# Designing a minibinder for a bacterial HEPN domain-containing protein

The target is a bacterial HEPN domain-containing protein: MAGRMNTYAEFAENDYKFFRQSYDSGNKGSALAALGQSICERYLKHIISECAHPENESEAVSKESVLRTHSLRRLMRYISGDMGIDIPDETESALDRIDGFYFTTRYPGDDSFIPTERDIDRADKAVHLCRDFVFQTMSEIEQK

The starting binder is: MSIAYSMLESILAILEVLEDVREDLEEHPGPGGPELLREWDALIAEYRQYAEKYQRLIDEYERR

Predicted starting complex, target first:
């Protein structure tokens, strides 16, 4: 029977533990780049799913649409623009650098590439920064 | 109910990524290789169960 994970952050935390095990032990296979982006997507989607409160049908459709994206840039734009939540510059830059890694070795095409070890290191940095940003943001929202 | 649709899509997407990471680990074992593979197999199996859970919830909703 499946466990009790119900939120994007709970799934992101679970994947983060496995990312840590692989990365920290030196298993930096190219698919880890896609995992790193996927973790960041879920962390950002957690803010949106828990804290965006649509007031009409158009806003509800927009929220549903953004929760289905694999674009970190689109997720960040929704958080900073539609929700008015500031993203630290370092975090935004790190996420921008790995945006698109979901599509790397999984989907051959014009946008595909084989991630290098340096790309995996960028994914690791982005995962750390994204996780810290999301926990800090949720803590601040809960204090209000 | 809309969260169930997006969550199922997220779980199905991550399952494909987890299978790719497992393949990488199998082809290029590092320190702790066999144990890591077992842990990744367990993770993948767990996420398949979550996908089944959300699919059942969606199916029940759509029958009403």

All structures and binding outcomes here are computed predictions, not measurements.

## L18Y and L25N

With L18Y and L25N, would you call the binder stronger or weaker? Neither: predicted binding is comparable, so the starting design remains the running best. Binder L18 only grazes target L35, whereas tyrosine rests against it and hydrogen-bonds to target D15. Binder N25 trades packing for a hydrogen bond with target N27. Binder V21 loses target L32 and L35, perhaps offsetting these gains.

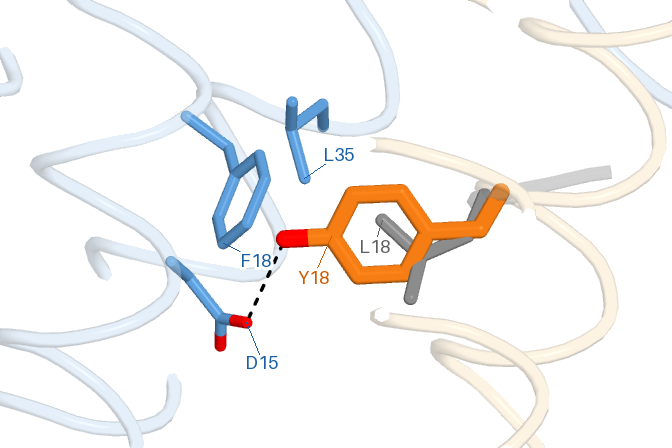
L18Y beside target D15, F18 and L35, with the old side chain gray, the new one orange and target residues blue. Dashes in these pictures mark polar contacts in a single prediction; some don't hold up in repeat predictions, and the text doesn't count them.

## M7Q, D24N and Y50L

True or false: M7Q, D24N and Y50L strengthen binding. False; predicted binding gets far weaker, and the variant cannot be placed reliably. Binder M7 and Y50 both normally touch target F11, while binder D24 and Y50 hydrogen-bond to the target's backbone. Disturbing any of these could be responsible.

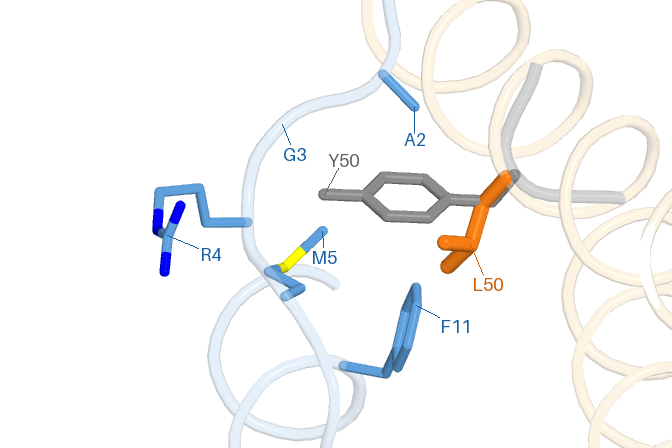
Y50L, laid onto the earlier pose, near target G3, R4, M5 and F11.

## P31A and Y47M

What would you expect P31A and Y47M to do to binding, if anything? Probably nothing, the prediction says, and neither is kept. Binder A31 settles against target S25. Methionine retains binder Y47's contact with target F11 but gives up its hydrogen bonds to target F11, N14 and D15. New packing between binder Y54 and target F11 may compensate.

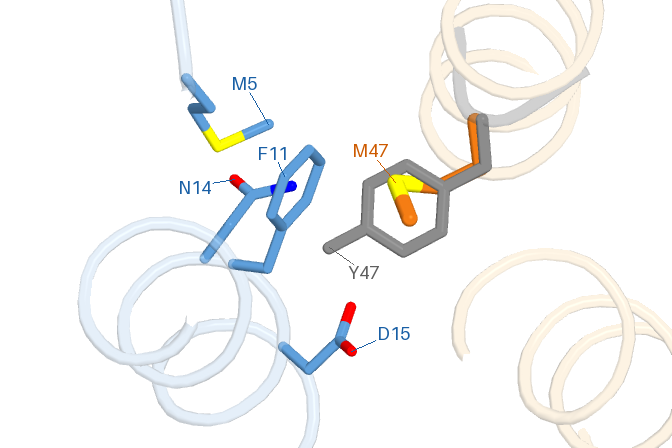
Y47M beside target F11, N14 and D15.

## S6L and Y54F

Do S6L and Y54F disrupt association with the target? No, they are predicted to promote it, making this the running best. Binder position 6 gives up a hydrogen bond to target Y8 but now lies against target R68 as well as L67. Binder F54 meets target F11, which the tyrosine only brushed. Better nonpolar packing at either site could explain the gain.

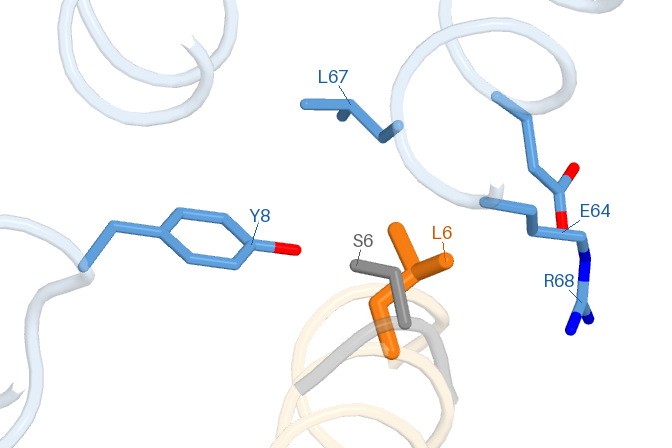
S6L among target Y8, L67 and R68.

## E9K and E16Q

Would E9K and E16Q make a stronger or weaker binder? Far weaker, by prediction, with no dependable bound structure. In the running best, binder E9 and E16 form salt bridges with target R68 and R106, respectively. Reversing one charge and removing the other probably spoils the attraction to these arginines.

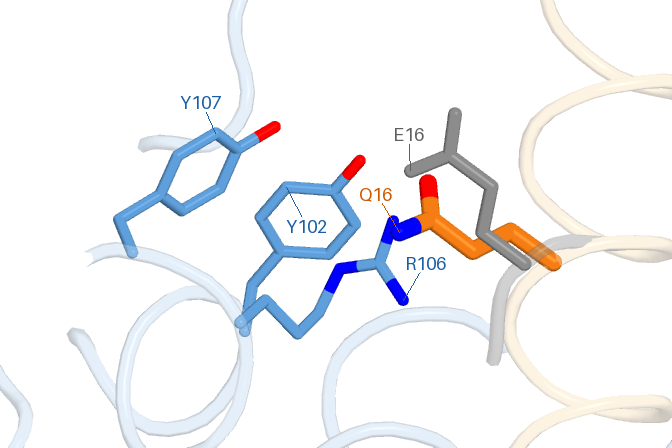
E16Q, laid onto the earlier pose, near target Y102, R106 and Y107.

## M7L and Y50I

True or false: M7L and Y50I tighten binding. False; computed binding falls sharply, and the binder's placement is uncertain. Isoleucine lacks the hydroxyl with which binder Y50 can bond to the backbone of target G3, R4 and M5. Branched leucine may also fit target Y8 and F11 less well than flexible methionine.

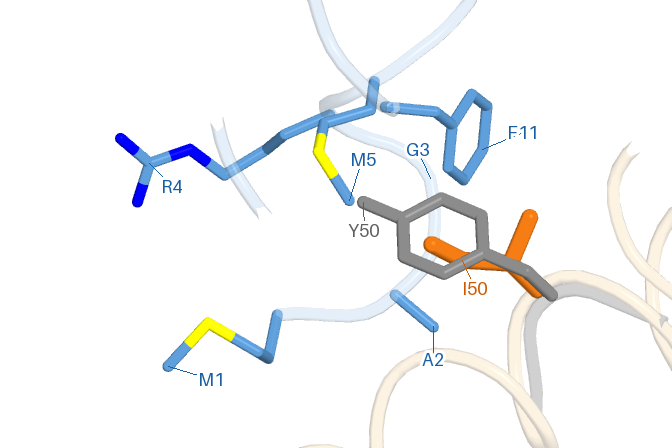
Y50I, laid onto the earlier pose, beside target G3, R4, M5 and F11.

## E9R and V17I

How would you expect E9R and V17I to affect binding? They probably weaken it greatly, and the prediction offers no trustworthy complex. Binder R9 replaces the salt-bridge partner of target R68 with a like charge, suggesting repulsion. V17I adds bulk where the binder meets target A34, L35 and Y102, but its effect cannot be separated here.

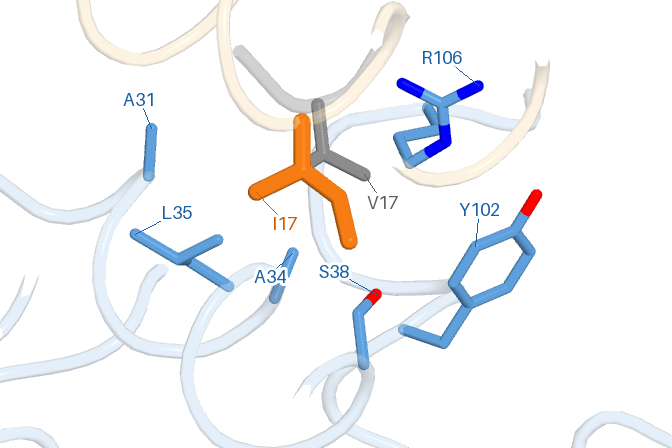
V17I, laid onto the earlier pose, among target A34, L35 and Y102.

## S10T, G30Y and F54T

Do S10T, G30Y and F54T disrupt association? Yes, severely in the prediction. Binder T54 loses the ring's contact with target F11. Binder Y30 leans on target S25 and N27 but lacks glycine's backbone hydrogen bond to the latter. Either loss could matter, while binder position 10 hardly touches the target before or after.

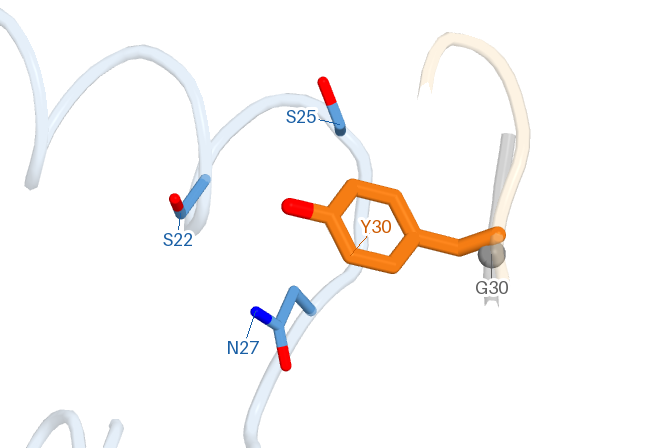
G30Y beside target S22, S25 and N27.

## M7V and S10A

Is the binder stronger or weaker with M7V and S10A? Much weaker, as modelled, with no clear way to dock. Binder S10 only skims target Y8 and R42, whereas binder M7 nestles against target Y8 and F11. Valine may be too short to reach those rings, though neither change is tested alone.

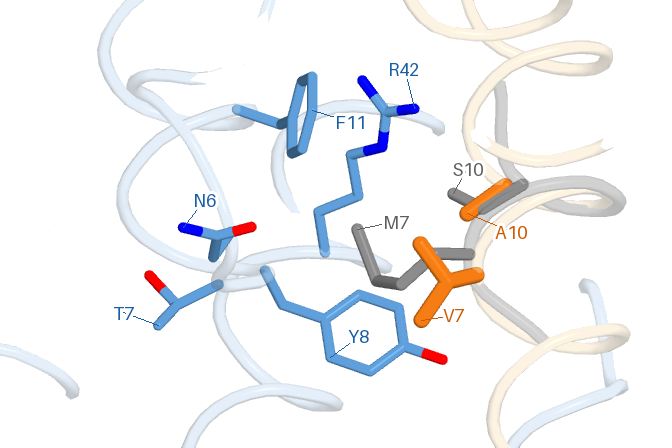
M7V and S10A, laid onto the earlier pose, near target Y8, F11 and R42.

## E9Q, E16Q and Q49M

True or false: E9Q, E16Q and Q49M improve binding. False; predicted binding is far weaker, and no reliable arrangement emerges. Binder Q49 has no consistent contact in the running best, so suspicion falls on the salt bridges to target R68 and R106. Glutamine resembles glutamate in shape but cannot supply its charge.

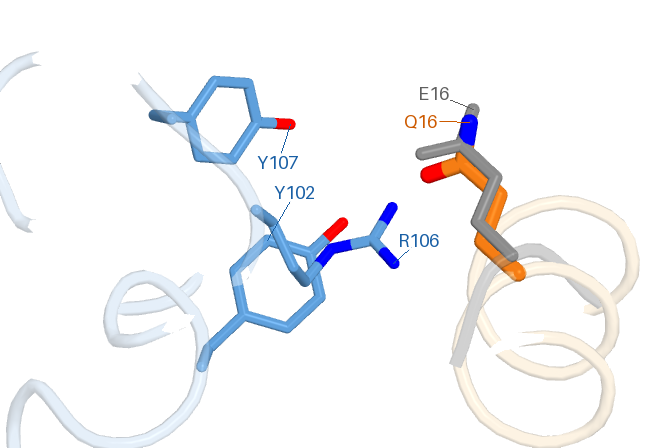
E16Q, laid onto the earlier pose, beside target Y102, R106 and Y107.

## I11L and E46S

What, if anything, should I11L and E46S do to binding? They are predicted to strengthen it, and both join the running best. Binder position 11 touches target F11 with either side chain. Binder position 46 exchanges faint contact with target M5 and N14 for faint contact with target A2. These contacts do not explain the gain.

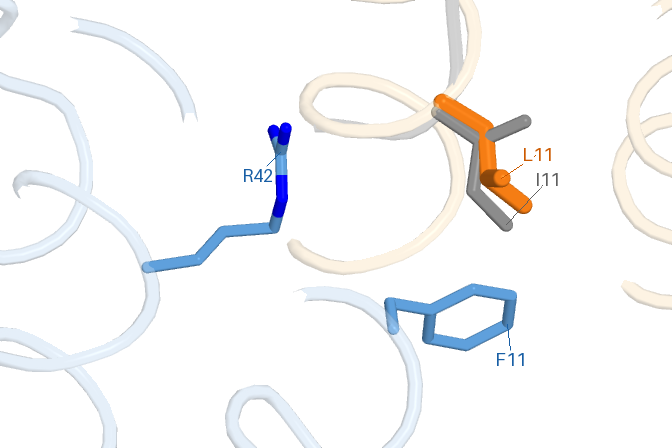
I11L near target F11 and R42.

## A4N, D24Q and E39N

Do A4N, D24Q and E39N disrupt association? No, predicted association improves, and all three are carried forward. Binder Q24 keeps the hydrogen bonds to the backbone of target S30 and A31, adds another to S30 and presses against A31. Binder N39 preserves a hydrogen bond to target Q21 and gains contact with target F18. Either could help, while binder position 4 still makes no steady contact.

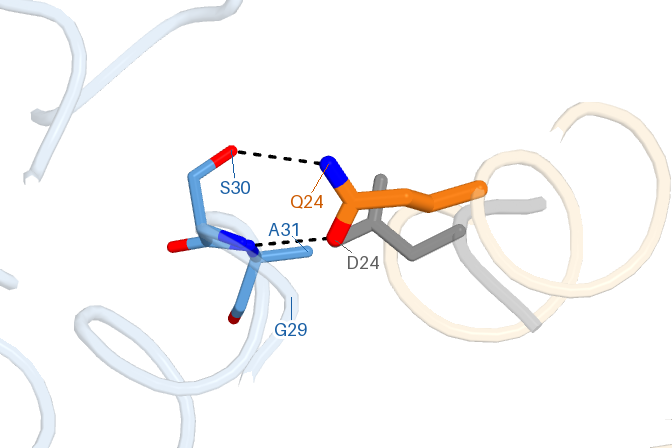
D24Q beside target G29, S30 and A31.

## V17I and W40F

Would you call a variant with V17I and W40F stronger or weaker? Neither; computed binding is similar, and the running best stands. Binder I17 touches target A34, L35 and Y102, just as valine does. Binder F40 loses target S22 but retains target F18 and L35, so a smaller ring appears sufficient. This also points to E9R as the likelier problem when it accompanied V17I.

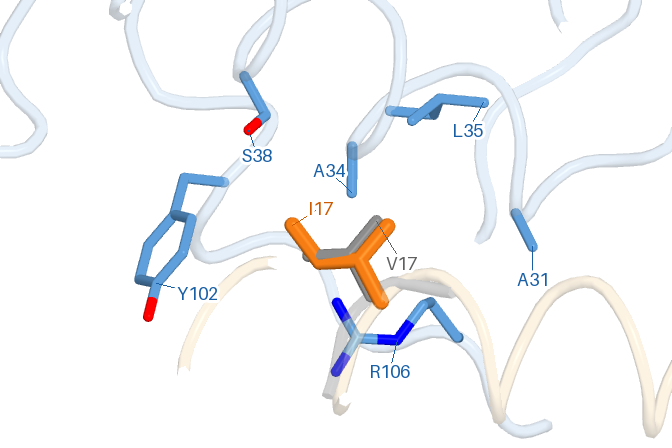
V17I among target A34, L35 and Y102.

## M7K and V21L

True or false: M7K and V21L strengthen binding. False; it is predicted to weaken greatly. Binder K7 still touches target Y8 and gains a hydrogen bond to the backbone of target N6, but loses target F11. A charge probably suits this aromatic patch poorly. Binder L21 stays against target A31, though its bulk may disturb neighboring contacts.

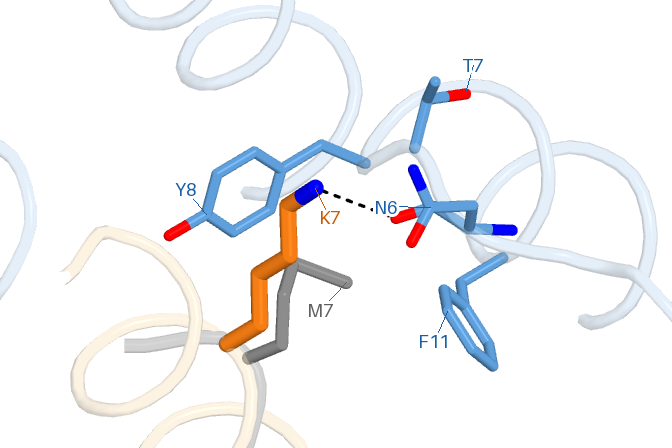
M7K near target N6, Y8 and F11.

## G32N and Y50W

What effect would you expect from G32N and Y50W? Probably much weaker binding, according to the prediction. Binder W50 still covers target M5 and F11 but loses tyrosine's hydrogen bonds to the backbone of target R4 and M5. Binder Y47 also loses hydrogen bonds to target F11 and N14, suggesting that the larger ring unsettles its neighbor. Binder N32 merely brushes target S25.

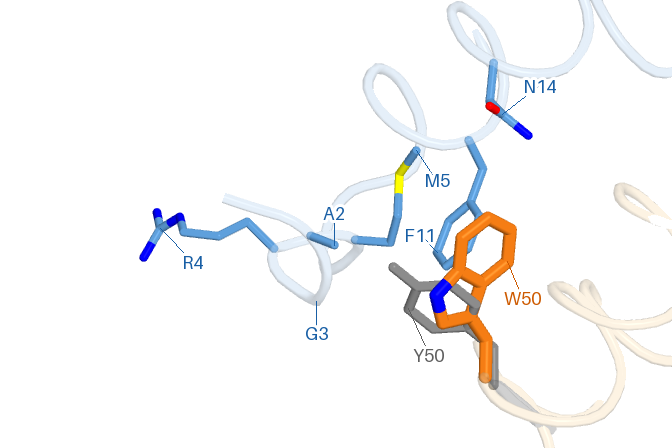
Y50W beside target R4, M5, F11 and N14.

## L6N and V21T

Do L6N and V21T interfere with association? Yes, predicted association suffers badly. Binder N6 retains target R68 but loses target L67. Binder T21 stays on target A31, yet binder V17 loses target L35 and binder Q24 loses its hydrogen bond to the backbone of target S30. Polar side chains may be a poor match for one or both nonpolar spots.

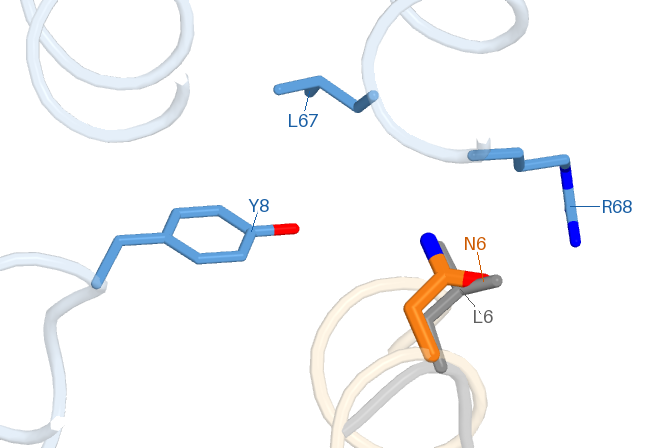
L6N near target Y8, L67 and R68, with the old binder laid onto the new pose.

## L6Q, Q24N and Y47S

Would L6Q, Q24N and Y47S give a stronger or weaker binder? Far weaker in the prediction, with no convincing bound position. Binder Q6 brings polarity toward target L67, binder N24 has less reach toward target S30, and binder S47 removes a ring from target F11 and D15. Any of these could contribute.

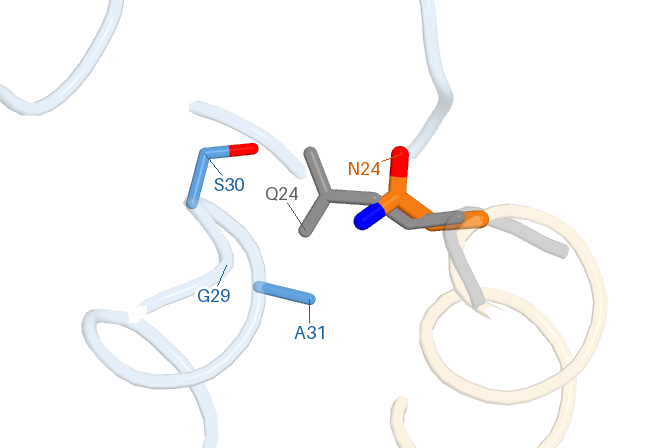
Q24N beside target G29, S30 and A31.

## A42G and R56A

True or false: A42G and R56A strengthen binding. False; predicted binding is essentially unchanged, and neither is kept. Both positions lie in the binder's second helix and lack steady target contact before and after, which probably explains their tolerance.

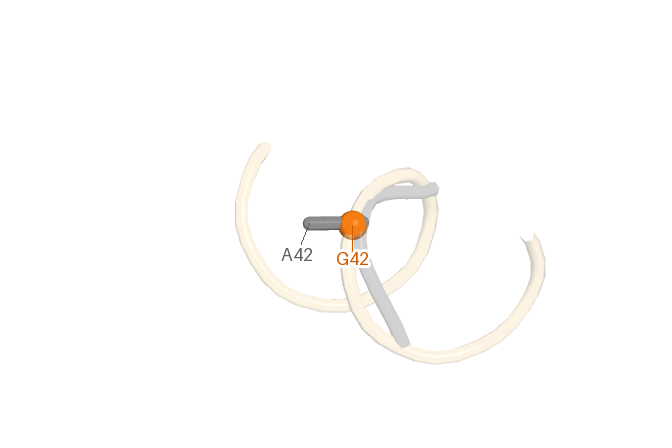
A42G, with no target residue close enough to be drawn.

## What this target wants from a binder

The overall best design is: MSINYLMLESLLAILEVLEDVREQLEEHPGPGGPELLRNWDALIASYRQYAEKFQRLIDEYERR

It carries A4N, S6L, I11L, D24Q, E39N, E46S and Y54F, and is predicted to bind far better than the starting design.

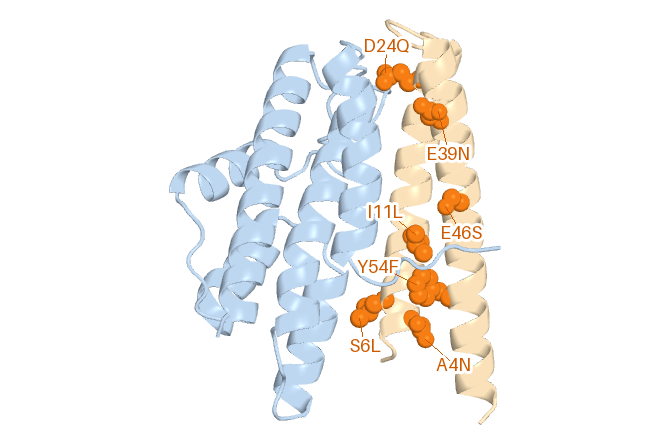
The final complex, with the target pale blue, the binder pale orange and side chains that differ from the start as orange spheres.

The predictions favor nonpolar cover for target F11, supplied by binder M7, L11, Y47, Y50 and F54. Every variant replacing M7 or Y50 fares far worse, suggesting a need for a flexible nonpolar chain at binder position 7 and a tyrosine that bonds to the target's backbone at 50. Position 47 appears to accept methionine.

They also favor leucine at binder position 6 against target L67, valine or isoleucine at 17 against target A34, L35 and Y102, valine at 21 against target A31, and an aromatic ring at 40 against target F18. The favored polar contacts pair binder Q24 with target S30 and A31, binder N39 with target Q21, and binder E9 with target R68.

The predictions discourage removing the negative charges at binder positions 9 and 16, although only E9 forms a salt bridge in the final complex. They also discourage amides at 6, asparagine at 24 and losing the ring at 54. Because every variant combines changes, each of these preferences remains an inference.